The target is a bacterial DUF5658 domain-containing protein.

Target sequence: MAGGGQENAEKTFESVTKDADVARKAKLHLALQIADAMTTMIILSKGGRELNPLLRLSPNNPEASVVIPKALGLMMGKRELDKMPIEDKEEAKKVLNMLNIFYLGLLANNVYQLMK

Starting minibinder sequence: MSLDEKLFEEVKEEVKGAREKLRKYLKKNKDDLNKEELKAILILLYMLEFMELMIEFYALLFFDGDVEKIAEYSSKIQRFLGKFLEFLDKIQEE

Folding the sequences together gives this model.
């Protein structure tokens, strides 16, 4: 019964996304990012001021100027979260908290501009 | 990555639930709402509906990649945006 391989048991990788708080914060972040894209498109279409020329990737399709870059950014961010080991969950929470506070502020401002 | 698809569905279901609760609140209380409160609720209802459409569109971009479905939803977004802008013009005339 002496097995020489017990010390060689495989460790299973777990991402920070397995942590319930990280998942909850990531869900909020996704919602805020999509709301930002939505409100930005409304503001652009209403003739609101554009301060960021990178939002105009195509003169004939302003949706592509907003939606595509954000989709790419979300995909890259998702990939980075999936790579973070569960041991880094507190760092992931901190980064997501900062991003969520920032985007909540952007959303509040966008809604204010739409309602005034 | 099935967890990611579940996240989009969860966000969409939460938005649908919020919209239904807000619609019920409006129906129950419309005679007690002042003009500014009514406008705010109607704007929020429009935004929640738009958000559902946007969540579906981003899910297609992330997971499906079907060009015909993406084009269909792009058209839905453009039509909805037009309706919303007309609504905003109407309520901002005062």

All structures and changes in binding described here come from a computational model that assesses predicted interfaces, and none has been measured.

## Trial 1: E10→K

E10→K, in helix 1 of the binder, is predicted to disfavor binding to the target. In the starting design, E10 forms a salt bridge with target K27. With lysine there, the model finds no reliable way to dock the binder. The likely reason is that the substitution replaces an attractive pair with two neighboring positive charges. The starting design remains the parent.

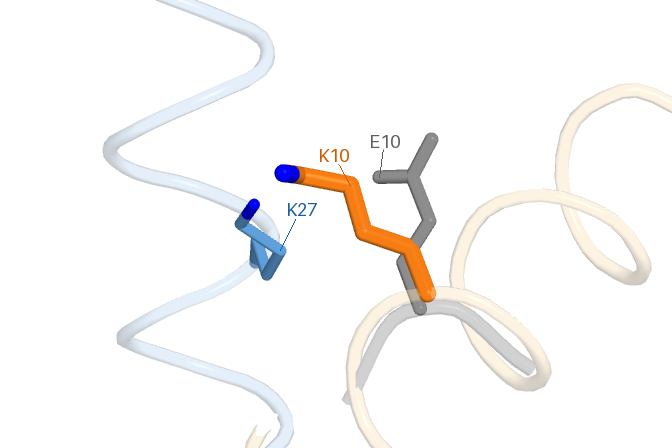
E10→K beside target K27, with the variant laid onto the parent's pose, the old side chain in gray, the new one in orange and the target in blue. Dashes in these pictures mark polar contacts in a single prediction; the discussion ignores those that don't recur across predictions.

## Trial 2: E20→K and F57→Y

The variant with E20→K and F57→Y is predicted to leave the binder much better able to bind the target. Position 20, in helix 1, makes no persistent contact with the target as either glutamate or lysine. Position 57, in helix 2, rests against target V67 both before and after, so the aromatic contact survives the added hydroxyl. Elsewhere, binder Q92 gains a hydrogen bond to the backbone of target K116, and binder Q78 leaves target E63.

These small shifts do not account for so large a gain, and we cannot assign it to either substitution alone. Both are carried forward in the new parent.

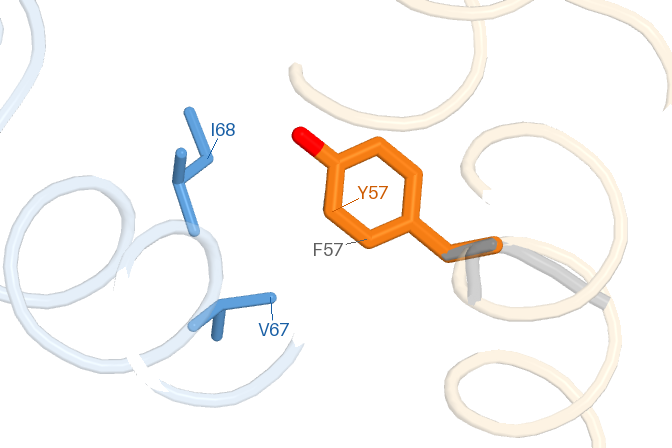
F57→Y with target V67 and I68.

## Trial 3: F62→L

The F62→L form of the binder is expected to grip the target less tightly. The parent's F62, in helix 2, lies across a hydrophobic patch made of target A71, L74 and M75. Leucine keeps only M75, and binder I77 also loses its contact with target M41. Leucine is still hydrophobic, but it seems to lack the breadth that lets the ring span this patch. F62 stays.

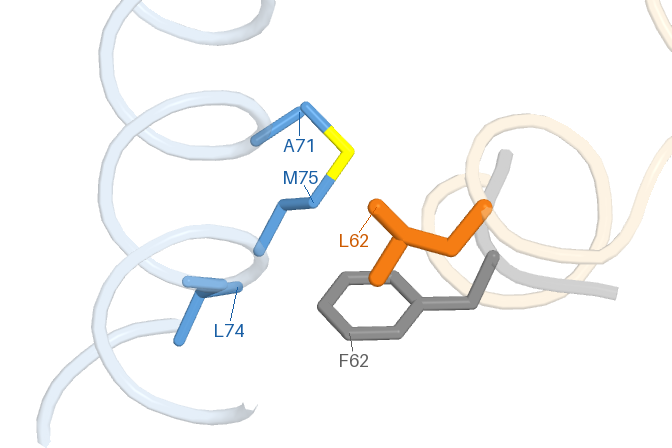
F62→L with target A71, L74 and M75.

## Trial 4: M51→S

In the model, M51→S in helix 2 strongly disfavors binding. Methionine fits against target A31, I34 and A35, whereas the serine variant has no dependable bound pose. Alanines leave room on a helix surface for a long, flexible side chain from the partner. Serine probably leaves that space empty and offers a hydroxyl to a nonpolar surface. The parent is unchanged.

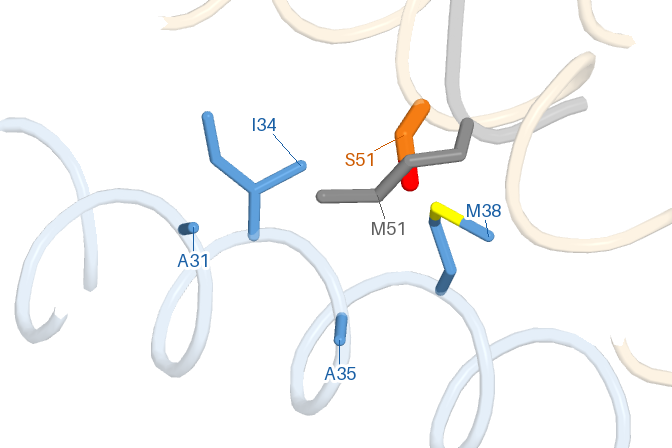
M51→S with target A31, I34, A35 and M38.

## Trial 5: Y58→L

The Y58→L variant is predicted to be far less able to bind the target. From helix 2, Y58 contacts target I34, A37, V67 and A71, and it hydrogen bonds to the backbone of V67. The leucine variant cannot be placed on the target with confidence. Tyrosine combines a broad packing surface with a polar tip, and leucine can supply neither the reach nor the hydrogen bond. Either loss could be responsible, and Y58 is kept.

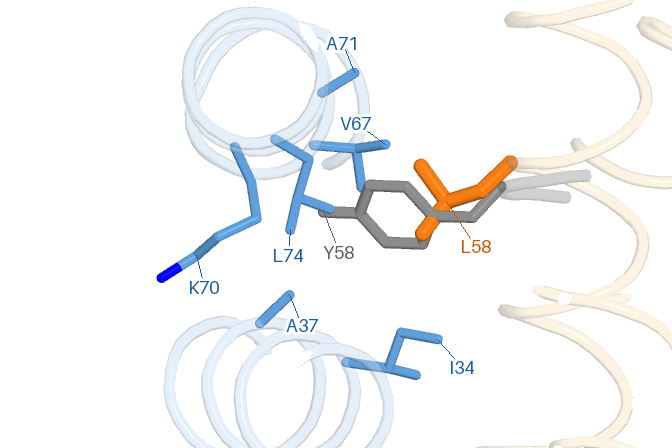
Y58→L among target I34, A37, V67, K70, A71 and L74.

## Trial 6: Q92→N

The Q92→N form is computed to hold the target more tightly. Near the end of helix 3, the parent's Q92 hydrogen bonds to the backbone of target K116. Asparagine, shorter by a methylene, gives up that bond and only grazes target L114, M115 and K116.

Other contacts shift as well. Binder M54 trades target A37 for V67, binder Q78 forms a hydrogen bond with target E63, and binder L81 picks up target M41. The gain may come from this slight reseating of the helices, since the local contacts do not explain it. N92 joins the parent.

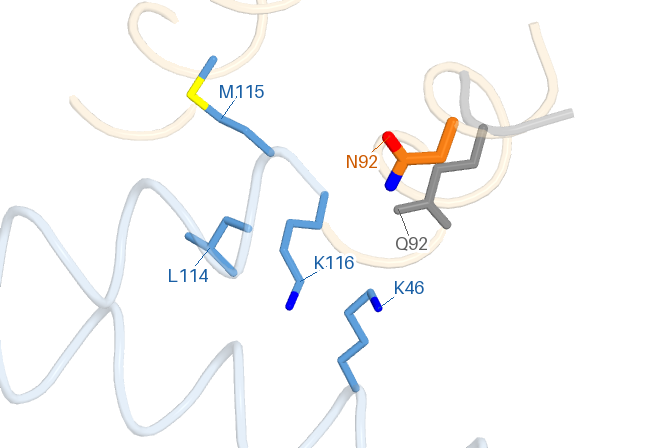
Q92→N with target K46, L114, M115 and K116.

## Trial 7: M47→T

M47→T, in helix 2, is predicted to weigh heavily against binding. The parent's methionine bridges target M38 and the C-terminal residues V111 and L114. With threonine, no convincing complex emerges. This short, partly polar side chain presumably cannot reach across the hydrophobic gap, and its β-branch is also less suited to a helix. M47 is retained.

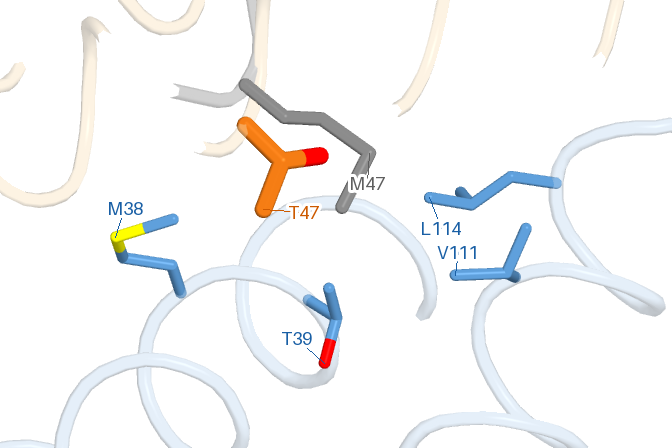
M47→T with target M38, T39, V111 and L114.

## Trial 8: L61→S and L88→W

Together, L61→S and L88→W are expected to leave the binder much less able to bind. Both leucines are marginal to the interface. L61, in helix 2, brushes target A71 and M75, while L88, in helix 3, brushes target I42 and L114. Even so, the model cannot settle on a pose for the variant.

Serine may remove packing that supports the binder's own helices, or tryptophan may be too bulky for its site. This trial cannot distinguish those possibilities, and neither substitution is kept.

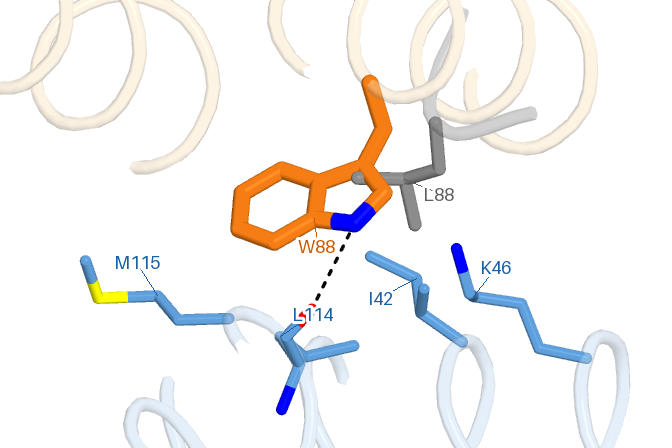
L88→W with target I42, K46, L114 and M115.

## Trial 9: F84→R

The F84→R form has a far weaker predicted grip on the target. F84, in helix 3, sits against target I42, and the arginine variant yields no trustworthy docking. Arginine brings a charge to a nonpolar contact, where shedding its water would probably be costly. The parent keeps its phenylalanine.

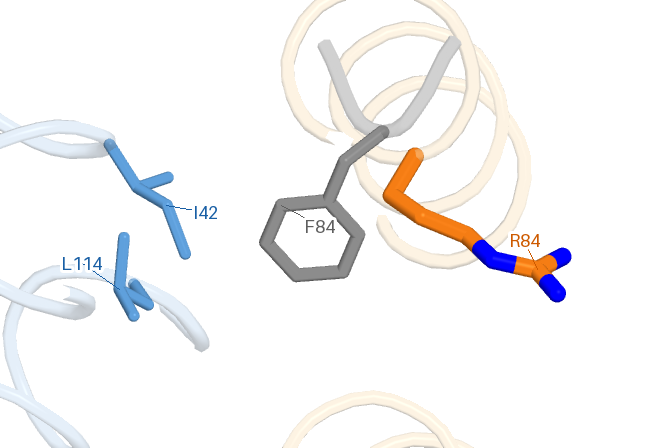
F84→R with target I42 and L114.

## Trial 10: F50→L and M51→V

The pair F50→L and M51→V, in helix 2, strongly disfavors binding in the model. In the parent, F50 covers target M38, M41 and I42, and M51 covers A31, I34 and A35 along the same target helix. The variant has no well-defined bound arrangement. Both replacements are hydrophobic but smaller, which suggests that this stretch needs size and shape as well as nonpolar character. Their separate effects cannot be read from the pair, and both are dropped.

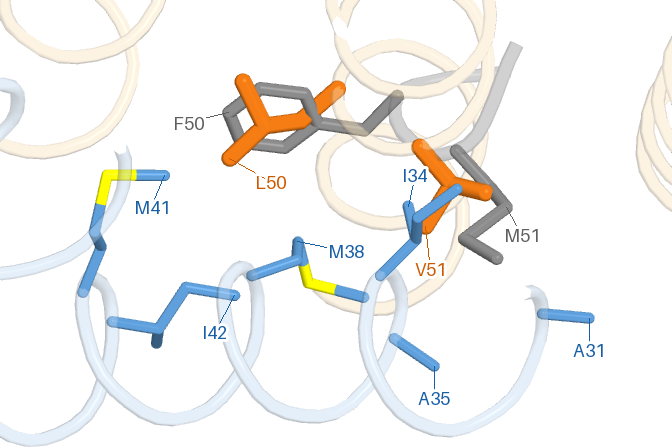
F50→L and M51→V with target A31, I34, A35, M38, M41 and I42.

## Trial 11: F50→I

The F50→I variant is modelled as much less able to bind the target. Where phenylalanine spreads over target M38, M41 and I42, isoleucine leaves the model without a reliable pose. With M51 intact, this shows that changing position 50 is enough to cause a large predicted loss. A compact, branched side chain is probably a poor stand-in for the flat ring. F50 stays.

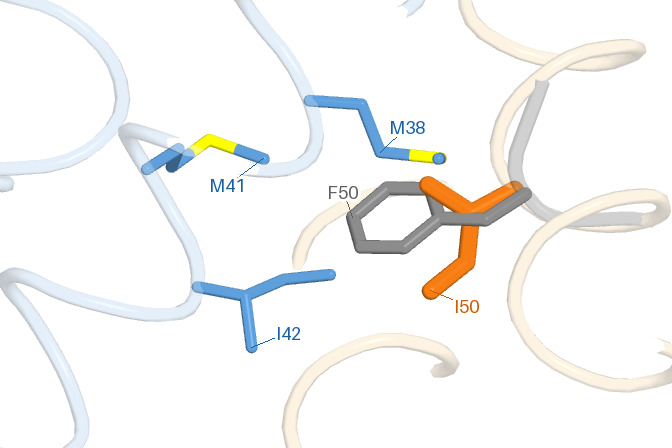
F50→I with target M38, M41 and I42.

## Trial 12: L85→D

The L85→D form is expected to hold the target far less tightly. L85, in helix 3, lies against target S45 and K46, and the aspartate variant cannot be docked with any certainty. A negative charge might look attractive next to a lysine, but much of a lysine side chain is hydrocarbon, which leucine can pack against. Aspartate probably forfeits that packing, and it is a poor helix former too. L85 remains.

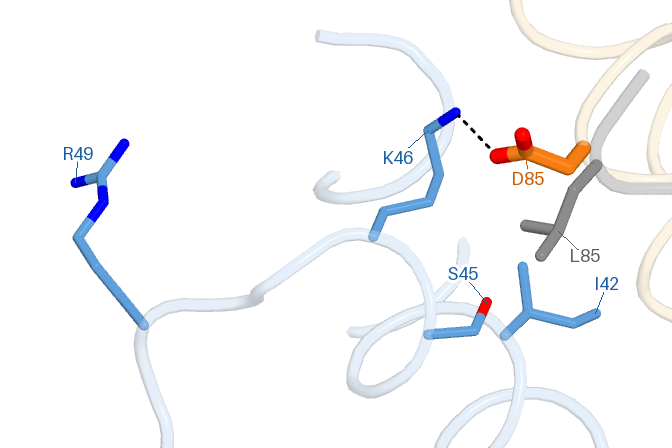
L85→D with target I42, S45, K46 and R49.

## Trial 13: F50→L

On its own, F50→L is predicted to disfavor binding strongly. Here the variant does dock, and leucine keeps target M38 and I42 but loses M41. Binder A40 also leaves target M115 and binder Q78 loses its hydrogen bond to target E63, while binder M54 regains target A37.

Since both leucine and isoleucine fall well short, the site appears to need the size and shape of phenylalanine. This substitution could also account for the loss in trial 10, so the effect of M51→V remains unknown. The parent is unchanged.

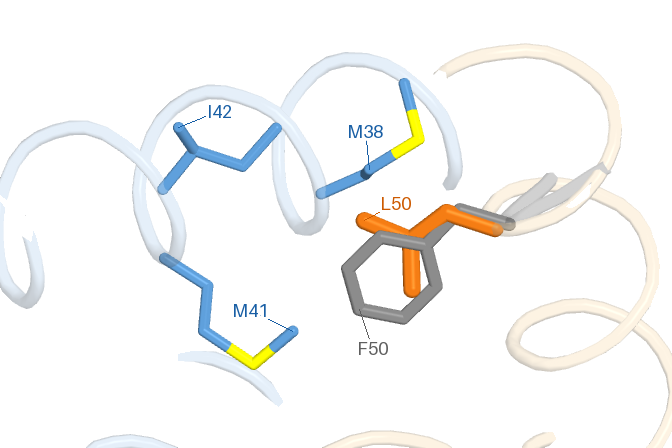
F50→L with target M38, M41 and I42.

## Trial 14: D4→P

The D4→P variant is computed to be far less able to bind. In the binder's N-terminal loop, D4 packs against target K78 and forms a salt bridge with it, although it also lies near the like charge of target D82. Proline makes no lasting contact. Binder L7 loses target L30, and binder A40 and I43 lose target M115. New contacts from binder E10 to target K27 and from binder M54 to target A37 do not compensate.

The missing salt bridge may be only part of the cause, because proline also constrains the backbone leading into helix 1 and could shift the whole segment. D4 is kept.

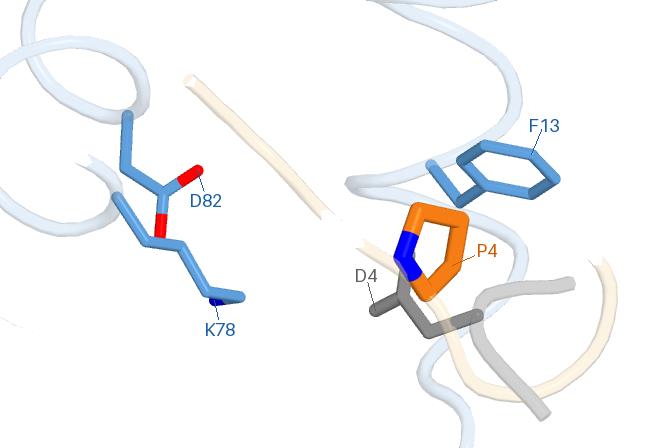
D4→P with target F13, K78 and D82.

## Trial 15: L7→M

The L7→M form is predicted to grip the target more tightly. In helix 1, leucine contacts target K27 and L30, and methionine keeps both while extending to A26. The neighboring loop also engages, with binder S2 hydrogen bonding to target D82 and binder L3 settling against target L30 and L74. The longer, unbranched side chain seems to follow this surface better and may help seat the N-terminus. M7 is carried forward.

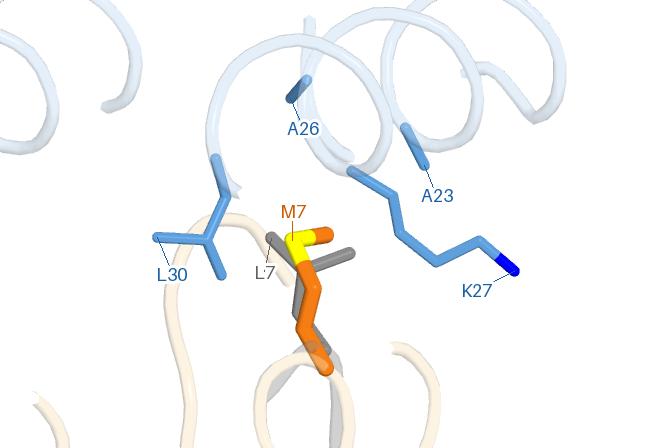
L7→M with target A23, A26, K27 and L30.

## Trial 16: I55→L

I55→L, in helix 2, is strongly unfavorable for predicted binding. Both isomers contact target I34, so the immediate contacts offer no explanation. Farther away, binder S2 loses target T17 and its hydrogen bond to target D82, and binder L44 loses target M115. Meanwhile, binder M47 gains target V111 and binder F62 gains target A71. Moving the branch point may alter how the binder's helices pack together, with effects at the edges of the interface. I55 stays.

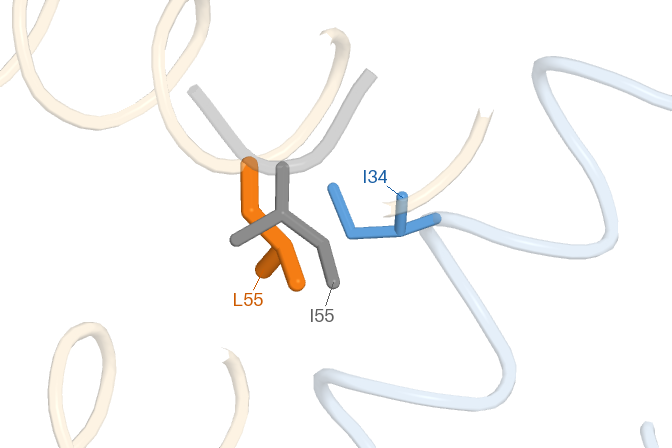
I55→L with target I34.

## Trial 17: L81→V

The L81→V variant is expected to be much less able to bind the target. From helix 3, leucine reaches target I42 and S45, whereas valine only skims S45. The hydrogen bond from binder S2 to target D82 goes, as do the contacts of binder L44 with target M115 and binder M47 with target L114.

Binder M47 gains target V111, binder F62 gains target A71, and binder N92 hydrogen bonds to the backbone of target K116, but these do not make up the difference. Valine is probably too short to cover I42, and L81 is retained.

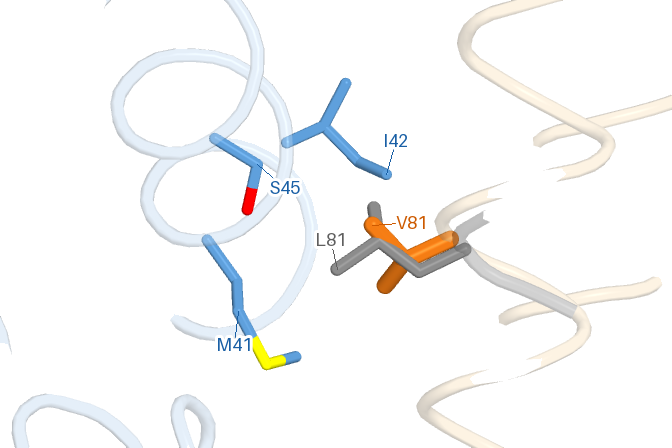
L81→V with target M41, I42 and S45.

## Trial 18: D4→E and D89→E

The form carrying D4→E and D89→E is modelled as holding the target far less tightly. In the current parent, D4 no longer has a stable target contact. Glutamate there restores packing and a salt bridge with target K78, but it also approaches the negative charge of target D82. Binder S2 loses target T17 and D82, and binder L3 loses target L30. In helix 3, D89 forms a salt bridge with target R49 that the longer glutamate fails to keep.

Either substitution, or both, could cause the loss. Preserving a charge evidently need not preserve its geometry, and the bridge to K78 is no guarantee of better predicted binding. Both aspartates stay.

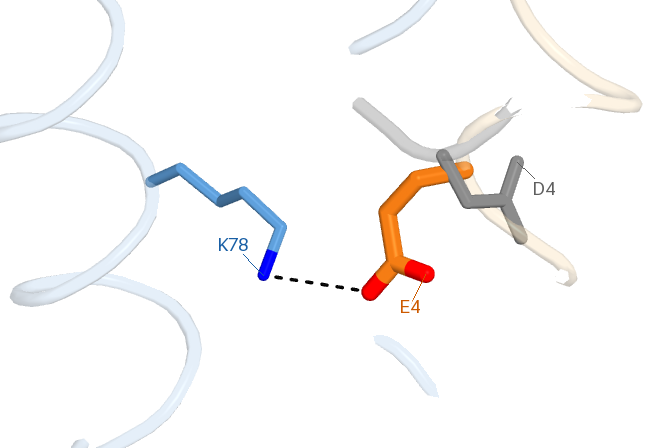
D4→E with target K78.

## Trial 19: M51→S

Made on the current parent, M51→S again strongly disfavors predicted binding. This time the variant docks, with serine losing target A31, I34 and A35 and only grazing M38. Binder L44 and M47 lose target M115 and L114, respectively, and the salt bridge from binder D89 to target R49 breaks. Binder K39 gains a hydrogen bond to the backbone of target M115, and binder M47 gains target V111.

A large loss in two different parents supports the idea that this site needs a long hydrophobic side chain. M51 is kept.

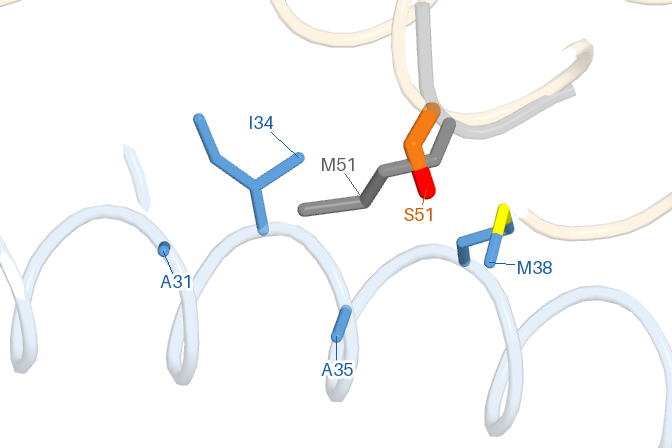
M51→S with target A31, I34, A35 and M38.

## The resulting design

The best design is the parent established in trial 15, which carries L7→M, E20→K, F57→Y and Q92→N. It is predicted to bind far better than the starting design, and its interface is modelled with confidence. In this complex, binder Y57 also contacts and hydrogen bonds to target E63, an interaction not seen when the tyrosine was introduced.

Final sequence: MSLDEKMFEEVKEEVKGARKKLRKYLKKNKDDLNKEELKAILILLYMLEFMELMIEYYALLFFDGDVEKIAEYSSKIQRFLGKFLEFLDKINEE

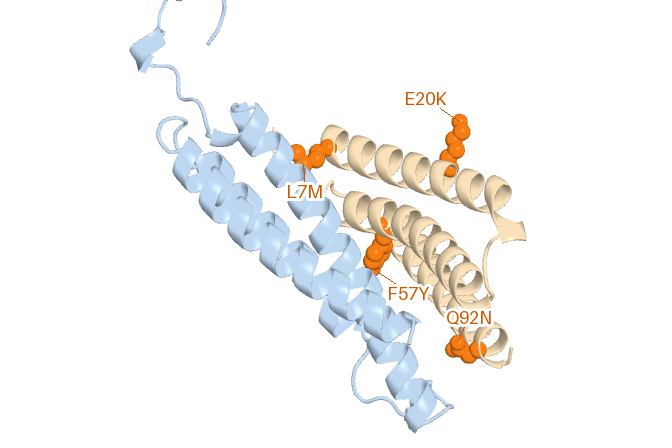
The whole final complex, with the target in pale blue, the binder in pale orange and the side chains that differ from the start as orange spheres.

## What this target wants

The predictions favor large hydrophobic side chains along the target helix running from A31 to K46. Binder helix 2 supplies M47 against target M38 and L114, F50 over M38, M41 and I42, and M51 against A31, I34 and A35. It also presents I55 to target I34, where even leucine is disfavored. Helix 3 continues the surface with L81 and F84 at target I42, and L85 at S45 and K46. Toward target V67 through M75, aromatic rings are preferred over leucine: Y58, with its backbone hydrogen bond, and F62.

At the edges, the predictions favor methionine at binder position 7, reaching target A26, and an acid at position 10 facing target K27. Asparagine is preferred to glutamine at 92, while K20 and Y57 are supported only as a pair. The best design also pairs binder D89 with target R49 and binder S2 with target D82, though neither contact was tested in isolation.

The changes to avoid are smaller or polar side chains in the hydrophobic center, charges at binder positions 84 and 85, a positive charge opposite target K27, and proline at binder position 4. Even conservative substitutions call for care, because the predicted fit to this surface appears to depend closely on side-chain length and branching.